The starting design is a 64-residue minibinder that lays two helices against its target, a bacterial Toprim domain-containing protein.

Target sequence: MAIVNKVIIVEGKSDKKRVQQVIAEPVNIICTHGTMSIDKLDDMIESLYDKQVFVLADSDDEGDRIRNWFKRYLSESEHIFIDKTYCQVANCPKQYLAHVLSKHGFTCKKETPLLPNINNERLVLVNE

Starting binder sequence: NQRRRDMKRYIFQRRFLAITAAEYRQAARDGDPKAMREALRLYLRSLGRFIAHLAEVARRRAAQ

Modelled complex:
Amino acid sequence: MAIVNKVIIVEGKSDKKRVQQVIAEPVNIICTHGTMSIDKLDDMIESLYDKQVFVLADSDDEGDRIRNWFKRYLSESEHIFIDKTYCQVANCPKQYLAHVLSKHGFTCKKETPLLPNINNERLVLVNE
Amino acid sequence: NQRRRDMKRYIFQRRFLAITAAEYRQAARDGDPKAMREALRLYLRSLGRFIAHLAEVARRRAAQ
């Protein structure tokens, strides 16, 4: 049985799917499905006290509510922010999301750069 | 190991109880009955888990 110590919190199934398309390591991805009940959030945090938790919520009011819950009741959690131009995690290009997640220590699937440059870390959307 | 996980759970649950108790007291000072009900609900749920955890640890140690 593999033990998964990293957990990413996202809002919806489309966000989860986008992260799954990018991540190349074992990770548990939990969806809050927008506004979770207080009871469900409480139950979720009870399962997370010994995990490395990353909150990757949309840049909107519901995302802020989720962030504030984790800041209050699981202050150890790390918060990942996407460029507000995209608004939602599901709308992020895979290459951009891979770059952001890599900065937070995740192993991500290999990406093909649009402009080959030895020291260029900027990710460009590549149509597959 | 189990002993380390038991301690982490204890520390987390104790902290959660303290936070929700403080939130209840703040909601009472604010005169906000909705916030009082939510804080109380979280506190009581966590208290139940805390007591169950302590009982489980005690039971395991008695079986050794």

All structures and binding effects described here are computed, and none has been measured.

On the binder's first helix, Phe12 rests against target Ile45, Glu46, Tyr49 and Leu74, while Phe16, Ile19 and Glu23 gather around target Tyr73. On its second helix, Leu42 meets target Ile38, Asp42 and Trp69, and Arg41, Arg45 and Arg49 face an acidic patch formed by target Asp39, Asp42 and Asp43. Each design below is compared with the parent sequence, meaning the best binder predicted up to that point.

## Design 1

What does R5E, near the start of the first helix, do to predicted binding?

Result: A large predicted loss. Binder Arg5 only grazes target Tyr49 and Asp50, yet with glutamate there the binder cannot be placed reliably. Such slight contacts explain little, although a positive charge near target Asp50 may be useful.

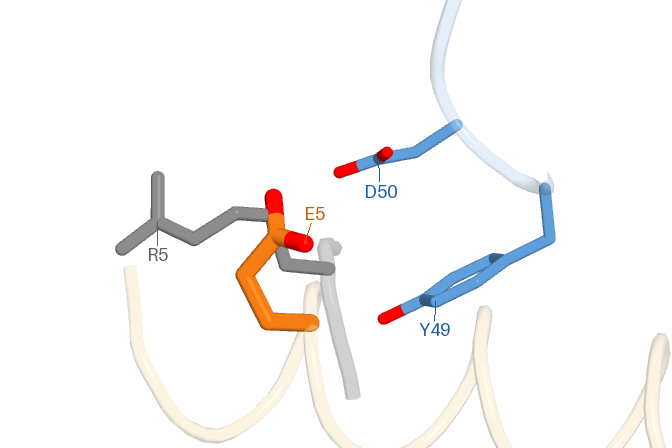
R5E near target Tyr49 and Asp50, with the old side chain in gray, the new one in orange and target residues in blue. Here and below, any dashes link polar atoms that lie close in one sampled model; the text follows the consensus of the predictions, so the two can differ.

## Design 2

How does K8P+F16M+R49F compare with the parent sequence?

Result: It comes out behind in the prediction, with no dependable binding pose. In the parent sequence, Lys8 touches target Tyr49, Phe16 touches target Tyr73, and Arg49 forms salt bridges with target Asp42 and Asp43. Proline can disrupt a helix and phenylalanine cannot pair with acids, but no substitution is tested separately.

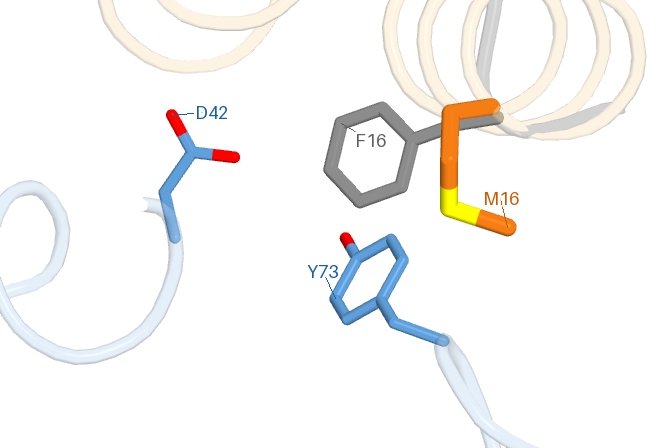
F16M overlaid on the parent pose, with target Asp42 and Tyr73.

## Design 3

Does I11L, in the first helix, change the prediction?

Result: Yes, it brings a large predicted gain and joins the parent sequence. Neither side chain keeps a steady contact with the target, so contacts do not explain this. Leucine suits helices better than the beta-branched isoleucine and may steady the segment carrying binder Phe12.

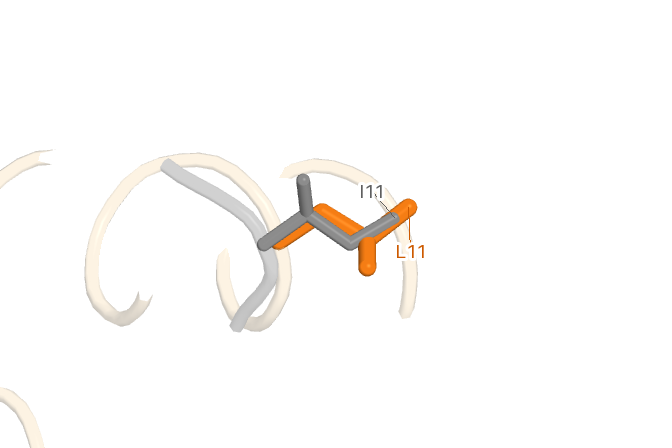
I11L, with no target residue close enough to be drawn.

## Design 4

Is I19F+E23R+L42Q expected to help or hurt?

Result: It is expected to hurt badly, and its placement becomes uncertain. Binder Ile19, Glu23 and Leu42 all touch target Tyr73 in the parent sequence, and Glu23 also pairs with target Arg72. Arginine would turn that attraction into repulsion, while glutamine would put a polar group beside target Ile38 and Trp69. Either could contribute, as could the bulkier phenylalanine.

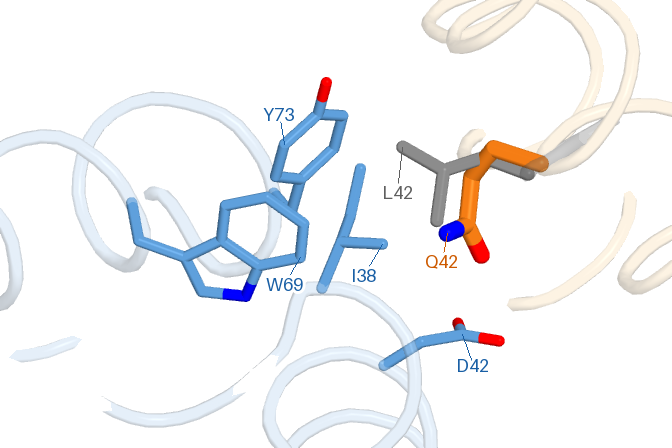
L42Q overlaid on the parent pose, with target Ile38, Asp42, Trp69 and Tyr73.

## Design 5

What follows from R15Y+R45H, one substitution in each helix?

Result: The design is a much poorer predicted binder and has no trustworthy pose. Binder Arg15 had paired with target Glu76, and Arg45 with target Asp39, Asp42 and Asp43. Tyrosine is uncharged and histidine is shorter and mostly neutral, so lost charge pairing is a plausible cause.

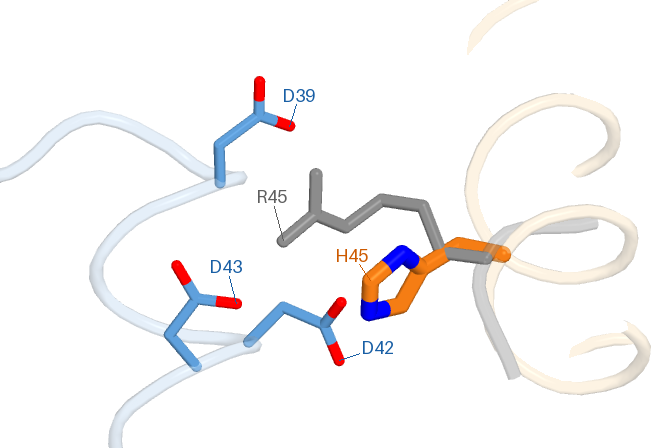
R45H overlaid on the parent pose, with target Asp39, Asp42 and Asp43.

## Design 6

And if the pair is R15Y+R49K?

Result: This too is predicted to be strongly deleterious, leaving the complex ill defined. Tyrosine again cannot replace binder Arg15's salt bridge to target Glu76. Lysine keeps the charge of Arg49 but lacks the broad guanidinium group that engages target Asp42, Asp43 and Glu46. R15Y is common to both losses, though it is never tested alone.

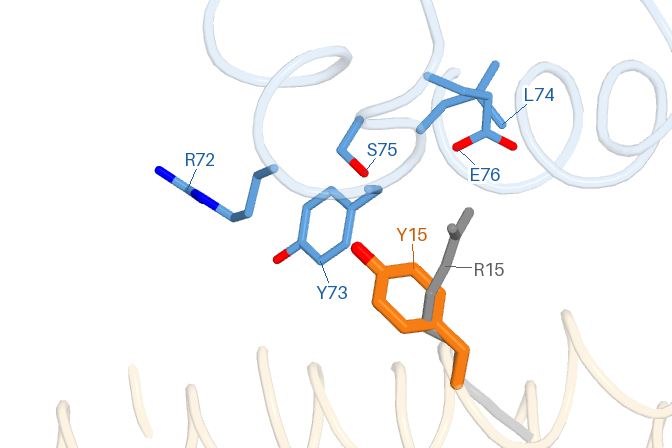
R15Y overlaid on the parent pose, with target Arg72 through Glu76.

## Design 7

How does R5Y fare on its own?

Result: It falls far behind in the prediction. Binder Arg5 merely brushes target Tyr49, and the tyrosine version finds no convincing pose. Both an acidic and a neutral replacement now lose, which suggests that arginine contributes something its contacts do not show, perhaps longer-range attraction to the acidic surface.

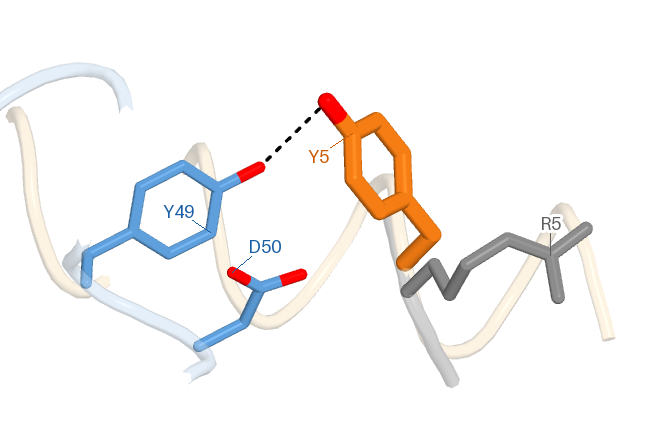
R5Y beside target Tyr49 and Asp50.

## Design 8

What is the predicted effect of R9K+D30N+A52R?

Result: The combination is predicted to be beneficial, and all three substitutions are carried forward. Binder Lys9 still leans on target Tyr49 but lacks arginine's salt bridge to target Glu46, and binder Leu42 loses touch with target Ile38. Positions 30 and 52 have no steady target contact before or after. The contacts therefore do not explain the gain, though D30N and A52R make the binder more positive, which may suit this acidic site.

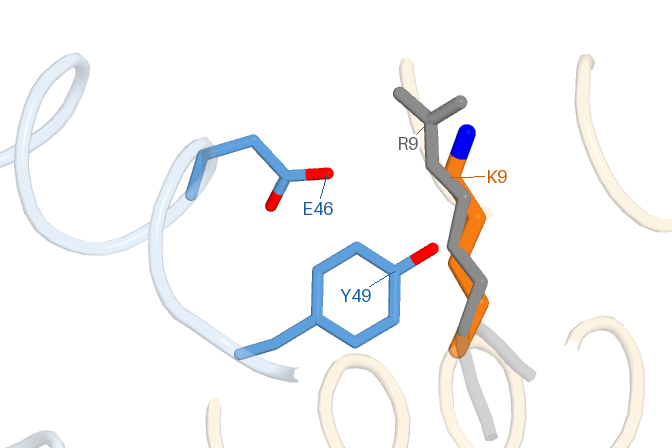
R9K with target Glu46 and Tyr49.

## Design 9

Where does F16V+E23W+R41M land relative to the parent sequence?

Result: Far behind, with no reliable predicted pose. Valine offers less reach than binder Phe16 toward target Tyr73. Tryptophan cannot reproduce Glu23's salt bridge with target Arg72, and methionine cannot make Arg41's polar link to target Asp39. The loss cannot be assigned to any one of them.

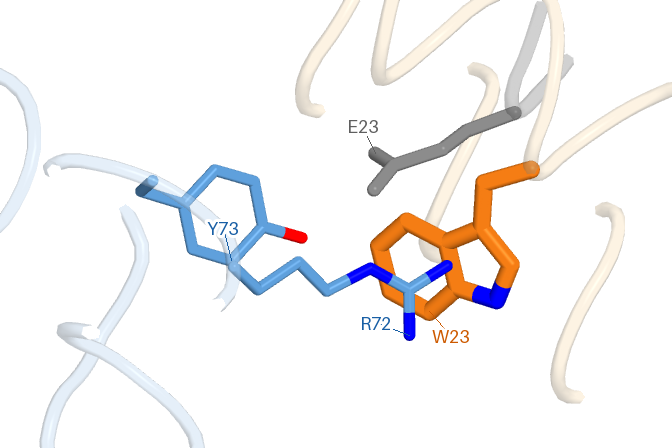
E23W with target Arg72 and Tyr73.

## Design 10

Does K8L+F16W, both in the first helix, help or hurt?

Result: It is expected to hurt considerably, and the binding arrangement is left in doubt. Binder Lys8 and Phe16 had lain against target Tyr49 and Tyr73, respectively. Leucine removes a positive charge and tryptophan may be too bulky for its space, so more hydrophobic surface does not guarantee a predicted gain.

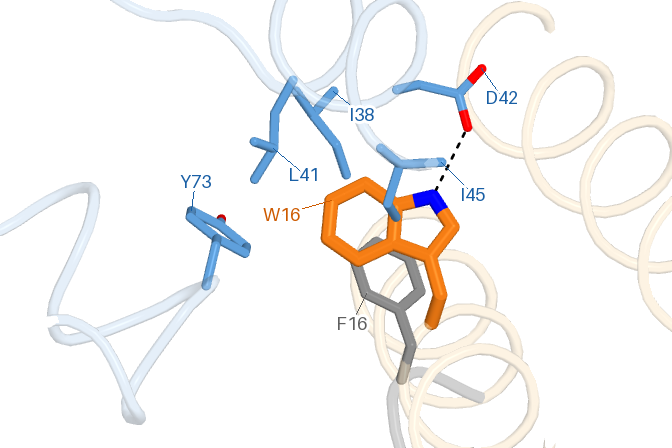
F16W with target Ile38, Leu41, Asp42, Ile45 and Tyr73.

## Design 11

What happens with R5W+R15K+L42E?

Result: The prediction shows a large loss and no settled pose. Binder Leu42 had nestled against target Asp42, Trp69 and Tyr73, where glutamate would bring a negative charge next to an acid and aromatic rings. The design also gives up Arg5, beside target Tyr49, and shortens the side chain that pairs with target Glu76, so several causes are possible.

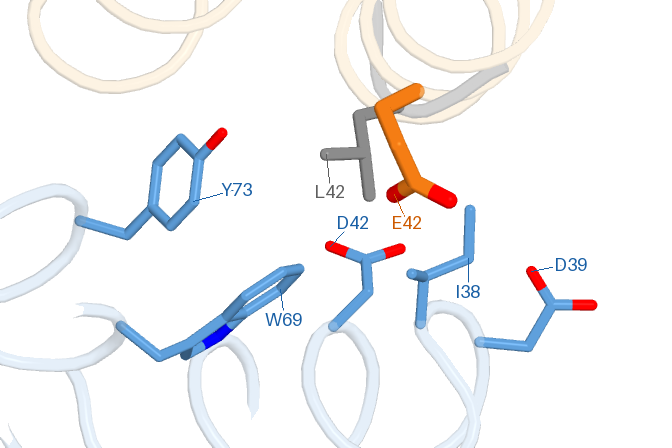
L42E overlaid on the parent pose, with target Ile38, Asp39, Asp42, Trp69 and Tyr73.

## Design 12

Is K9M+I19R a better or poorer predicted binder?

Result: A much poorer one. Binder Met9 touches target Glu46 as well as Tyr49, Arg19 touches target Arg72 as well as Tyr73, and Thr20 now meets target Tyr73. However, binder Glu23 loses its hydrogen bond to target Tyr73, Leu42 parts from target Trp69, and Phe12 from target Glu46. Placing arginine beside a target arginine may unsettle the surrounding fit.

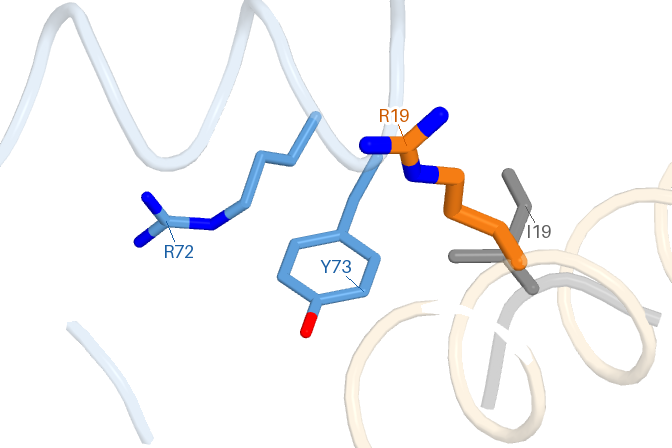
I19R with target Arg72 and Tyr73.

## Design 13

How does the prediction respond to K9R+F12L+R45I?

Result: With a large loss, and the binder's position becomes unclear. K9R restores the starting residue beside target Tyr49, making the other substitutions likelier causes. Leucine lacks the flat ring that binder Phe12 sets against target Ile45, Glu46 and Tyr49, and isoleucine cannot form Arg45's salt bridges with the target aspartates.

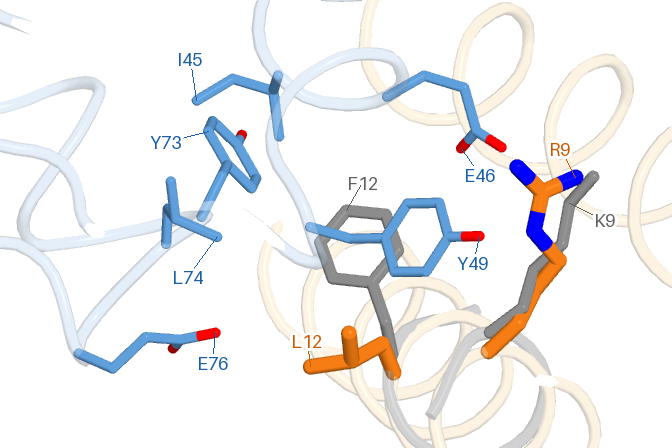
F12L and K9R overlaid on the parent pose, with target residues including Ile45, Glu46 and Tyr49.

## Design 14

What is expected of F16M+E23R+R45L?

Result: The set is predicted to be strongly deleterious and yields no credible pose. Besides changing binder Phe16 next to target Tyr73, it removes charge pairing on both helices. Arg23 would face the like charge of target Arg72, and Leu45 would offer no partner to target Asp39, Asp42 and Asp43.

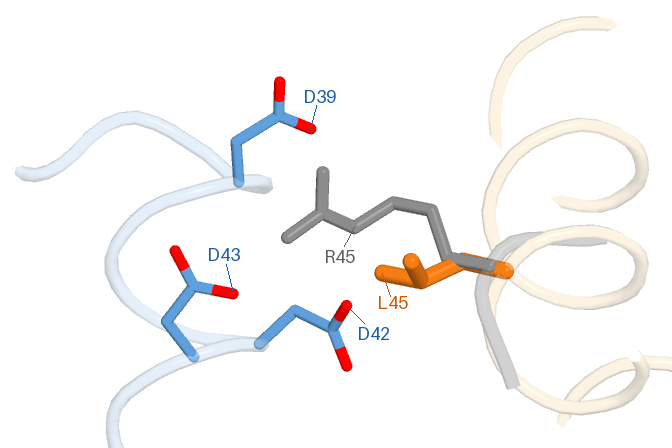
R45L overlaid on the parent pose, with target Asp39, Asp42 and Asp43.

## Design 15

How does K8F+F12I+L42F fare?

Result: It comes out far behind in the prediction, without a well-defined complex. Binder Lys8 and Phe12 both adjoin target Tyr49, and this design adds a ring at the first position while removing it from the second. Phenylalanine may also crowd the space Leu42 fills beside target Trp69 and Tyr73. Side-chain shape probably matters as much as hydrophobicity.

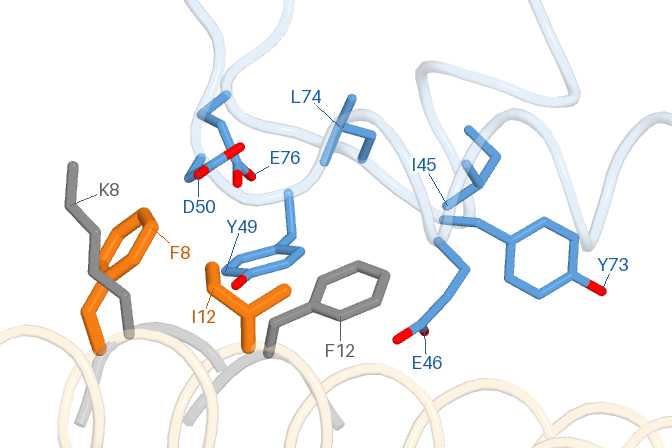
F12I and K8F overlaid on the parent pose, with target residues including Ile45, Tyr49 and Asp50.

## Design 16

What does F16M+R41H do to predicted binding?

Result: The pair gives a predicted gain and enters the parent sequence. Binder Met16 keeps phenylalanine's contact with target Tyr73. His41 stays against target Ile38 and replaces arginine's salt bridge to target Asp39 with a hydrogen bond. Binder Arg45 now fits against target Asp42, although Glu23 no longer lies against target Arg72 and Arg49 loses its salt bridge to target Glu46.

Flexible methionine and compact histidine may let the helices seat better, but neither can take the credit alone. The losses in designs 2 and 14 probably owe more to the substitutions accompanying F16M.

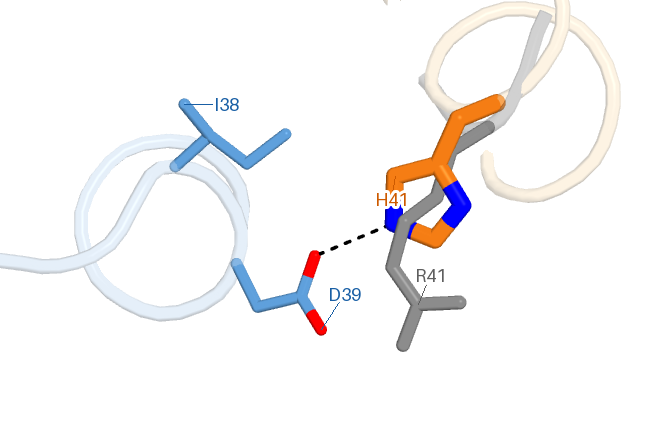
R41H with target Ile38 and Asp39.

## Design 17

Is M16I+R45K beneficial, neutral or deleterious in the prediction?

Result: Strongly deleterious. Binder Ile16 still touches target Tyr73, but Lys45 pairs only with target Asp39, giving up arginine's bridges to target Asp42 and Asp43 and its hydrogen bond to the Asp39 backbone. Binder His41 also loses its contacts, and gains elsewhere, including a Lys9 bridge to target Glu46, do not compensate. Charge alone seems insufficient at binder position 45, where arginine can bond in several directions.

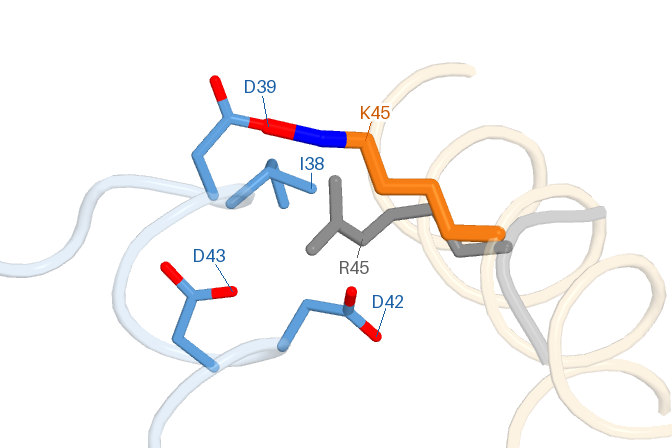
R45K with target Ile38, Asp39, Asp42 and Asp43.

## Design 18

How does K9L+F12R compare with the parent sequence?

Result: It is a poorer predicted binder. Binder Leu9 maintains the contact with target Tyr49. Arg12 also touches that tyrosine, pairs with target Glu46 and hydrogen-bonds to the backbone of target Tyr73, but loses phenylalanine's contact with target Ile45. Binder Arg15 and Arg49 gain polar links to target Ser75 and Glu46, respectively. These additions may not make up for the lost nonpolar packing.

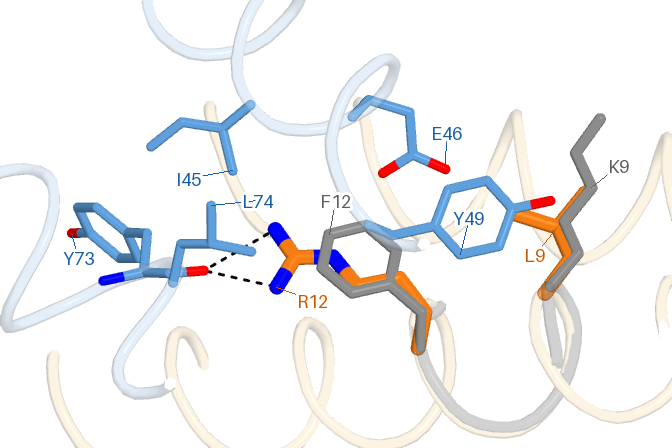
F12R and K9L with target Ile45, Glu46, Tyr49, Tyr73 and Leu74.

## Design 19

What is the outlook for K8Y+F12L+E38D?

Result: A large predicted loss, with no pose that can be trusted. Binder Lys8 had rested on target Tyr49 and Asp50, and tyrosine removes its charge. Leucine again takes away the Phe12 ring, while the shorter aspartate may not reach target Ile38 as Glu38 does. Their separate effects are unknown.

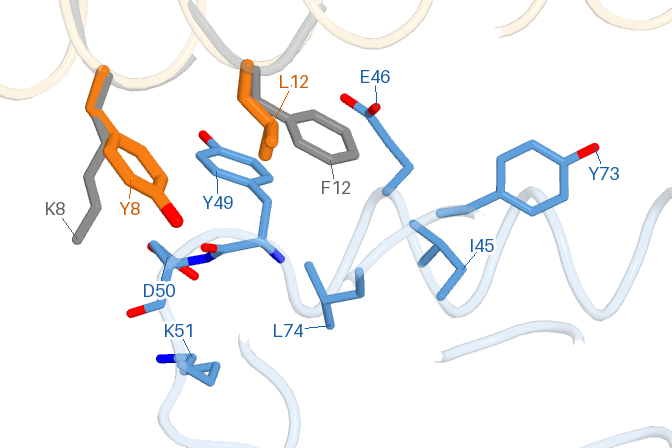
F12L and K8Y overlaid on the parent pose, with target residues including Ile45, Tyr49 and Asp50.

## The resulting binder

Design 16 is the best overall. It carries R9K+I11L+F16M+D30N+R41H+A52R, has a confidently modelled interface, and is a far better predicted binder than the starting design.

Final binder sequence: NQRRRDMKKYLFQRRMLAITAAEYRQAARNGDPKAMREALHLYLRSLGRFIRHLAEVARRRAAQ

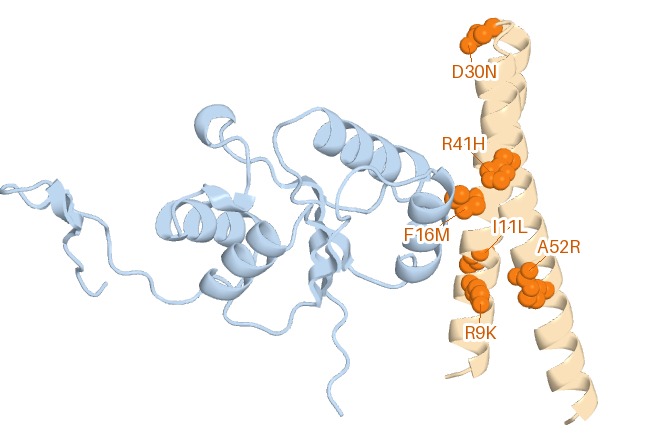
The final complex, with the target in pale blue, the binder in pale orange and side chains that differ from the start as orange spheres.

## What the target wants

The predictions favor a nonpolar core bordered by matched charges. On the binder, Phe12 supplies a ring against target Ile45 and Tyr49, Met16 and Ile19 cover target Tyr73, and Leu42 fits beside target Trp69. Arg45 and Arg49 engage the target's aspartate patch, with His41 hydrogen-bonding to target Asp39. Around the edge, binder Gln13 bonds to target Glu46, Arg15 to target Glu76 and Glu23 to target Tyr73, while Lys8 and Lys9 flank target Tyr49.

The predictions disfavor designs that replace binder Phe12, Arg15, Glu23, Leu42, Arg45 or Arg49, even with lysine for arginine, or that put a positive charge near target Arg72. Because those substitutions came in combinations, each individual preference is an inference. The effects tested singly lie at the margins of the interface or outside it, where the predictions favor keeping binder Arg5 and using leucine rather than isoleucine at position 11.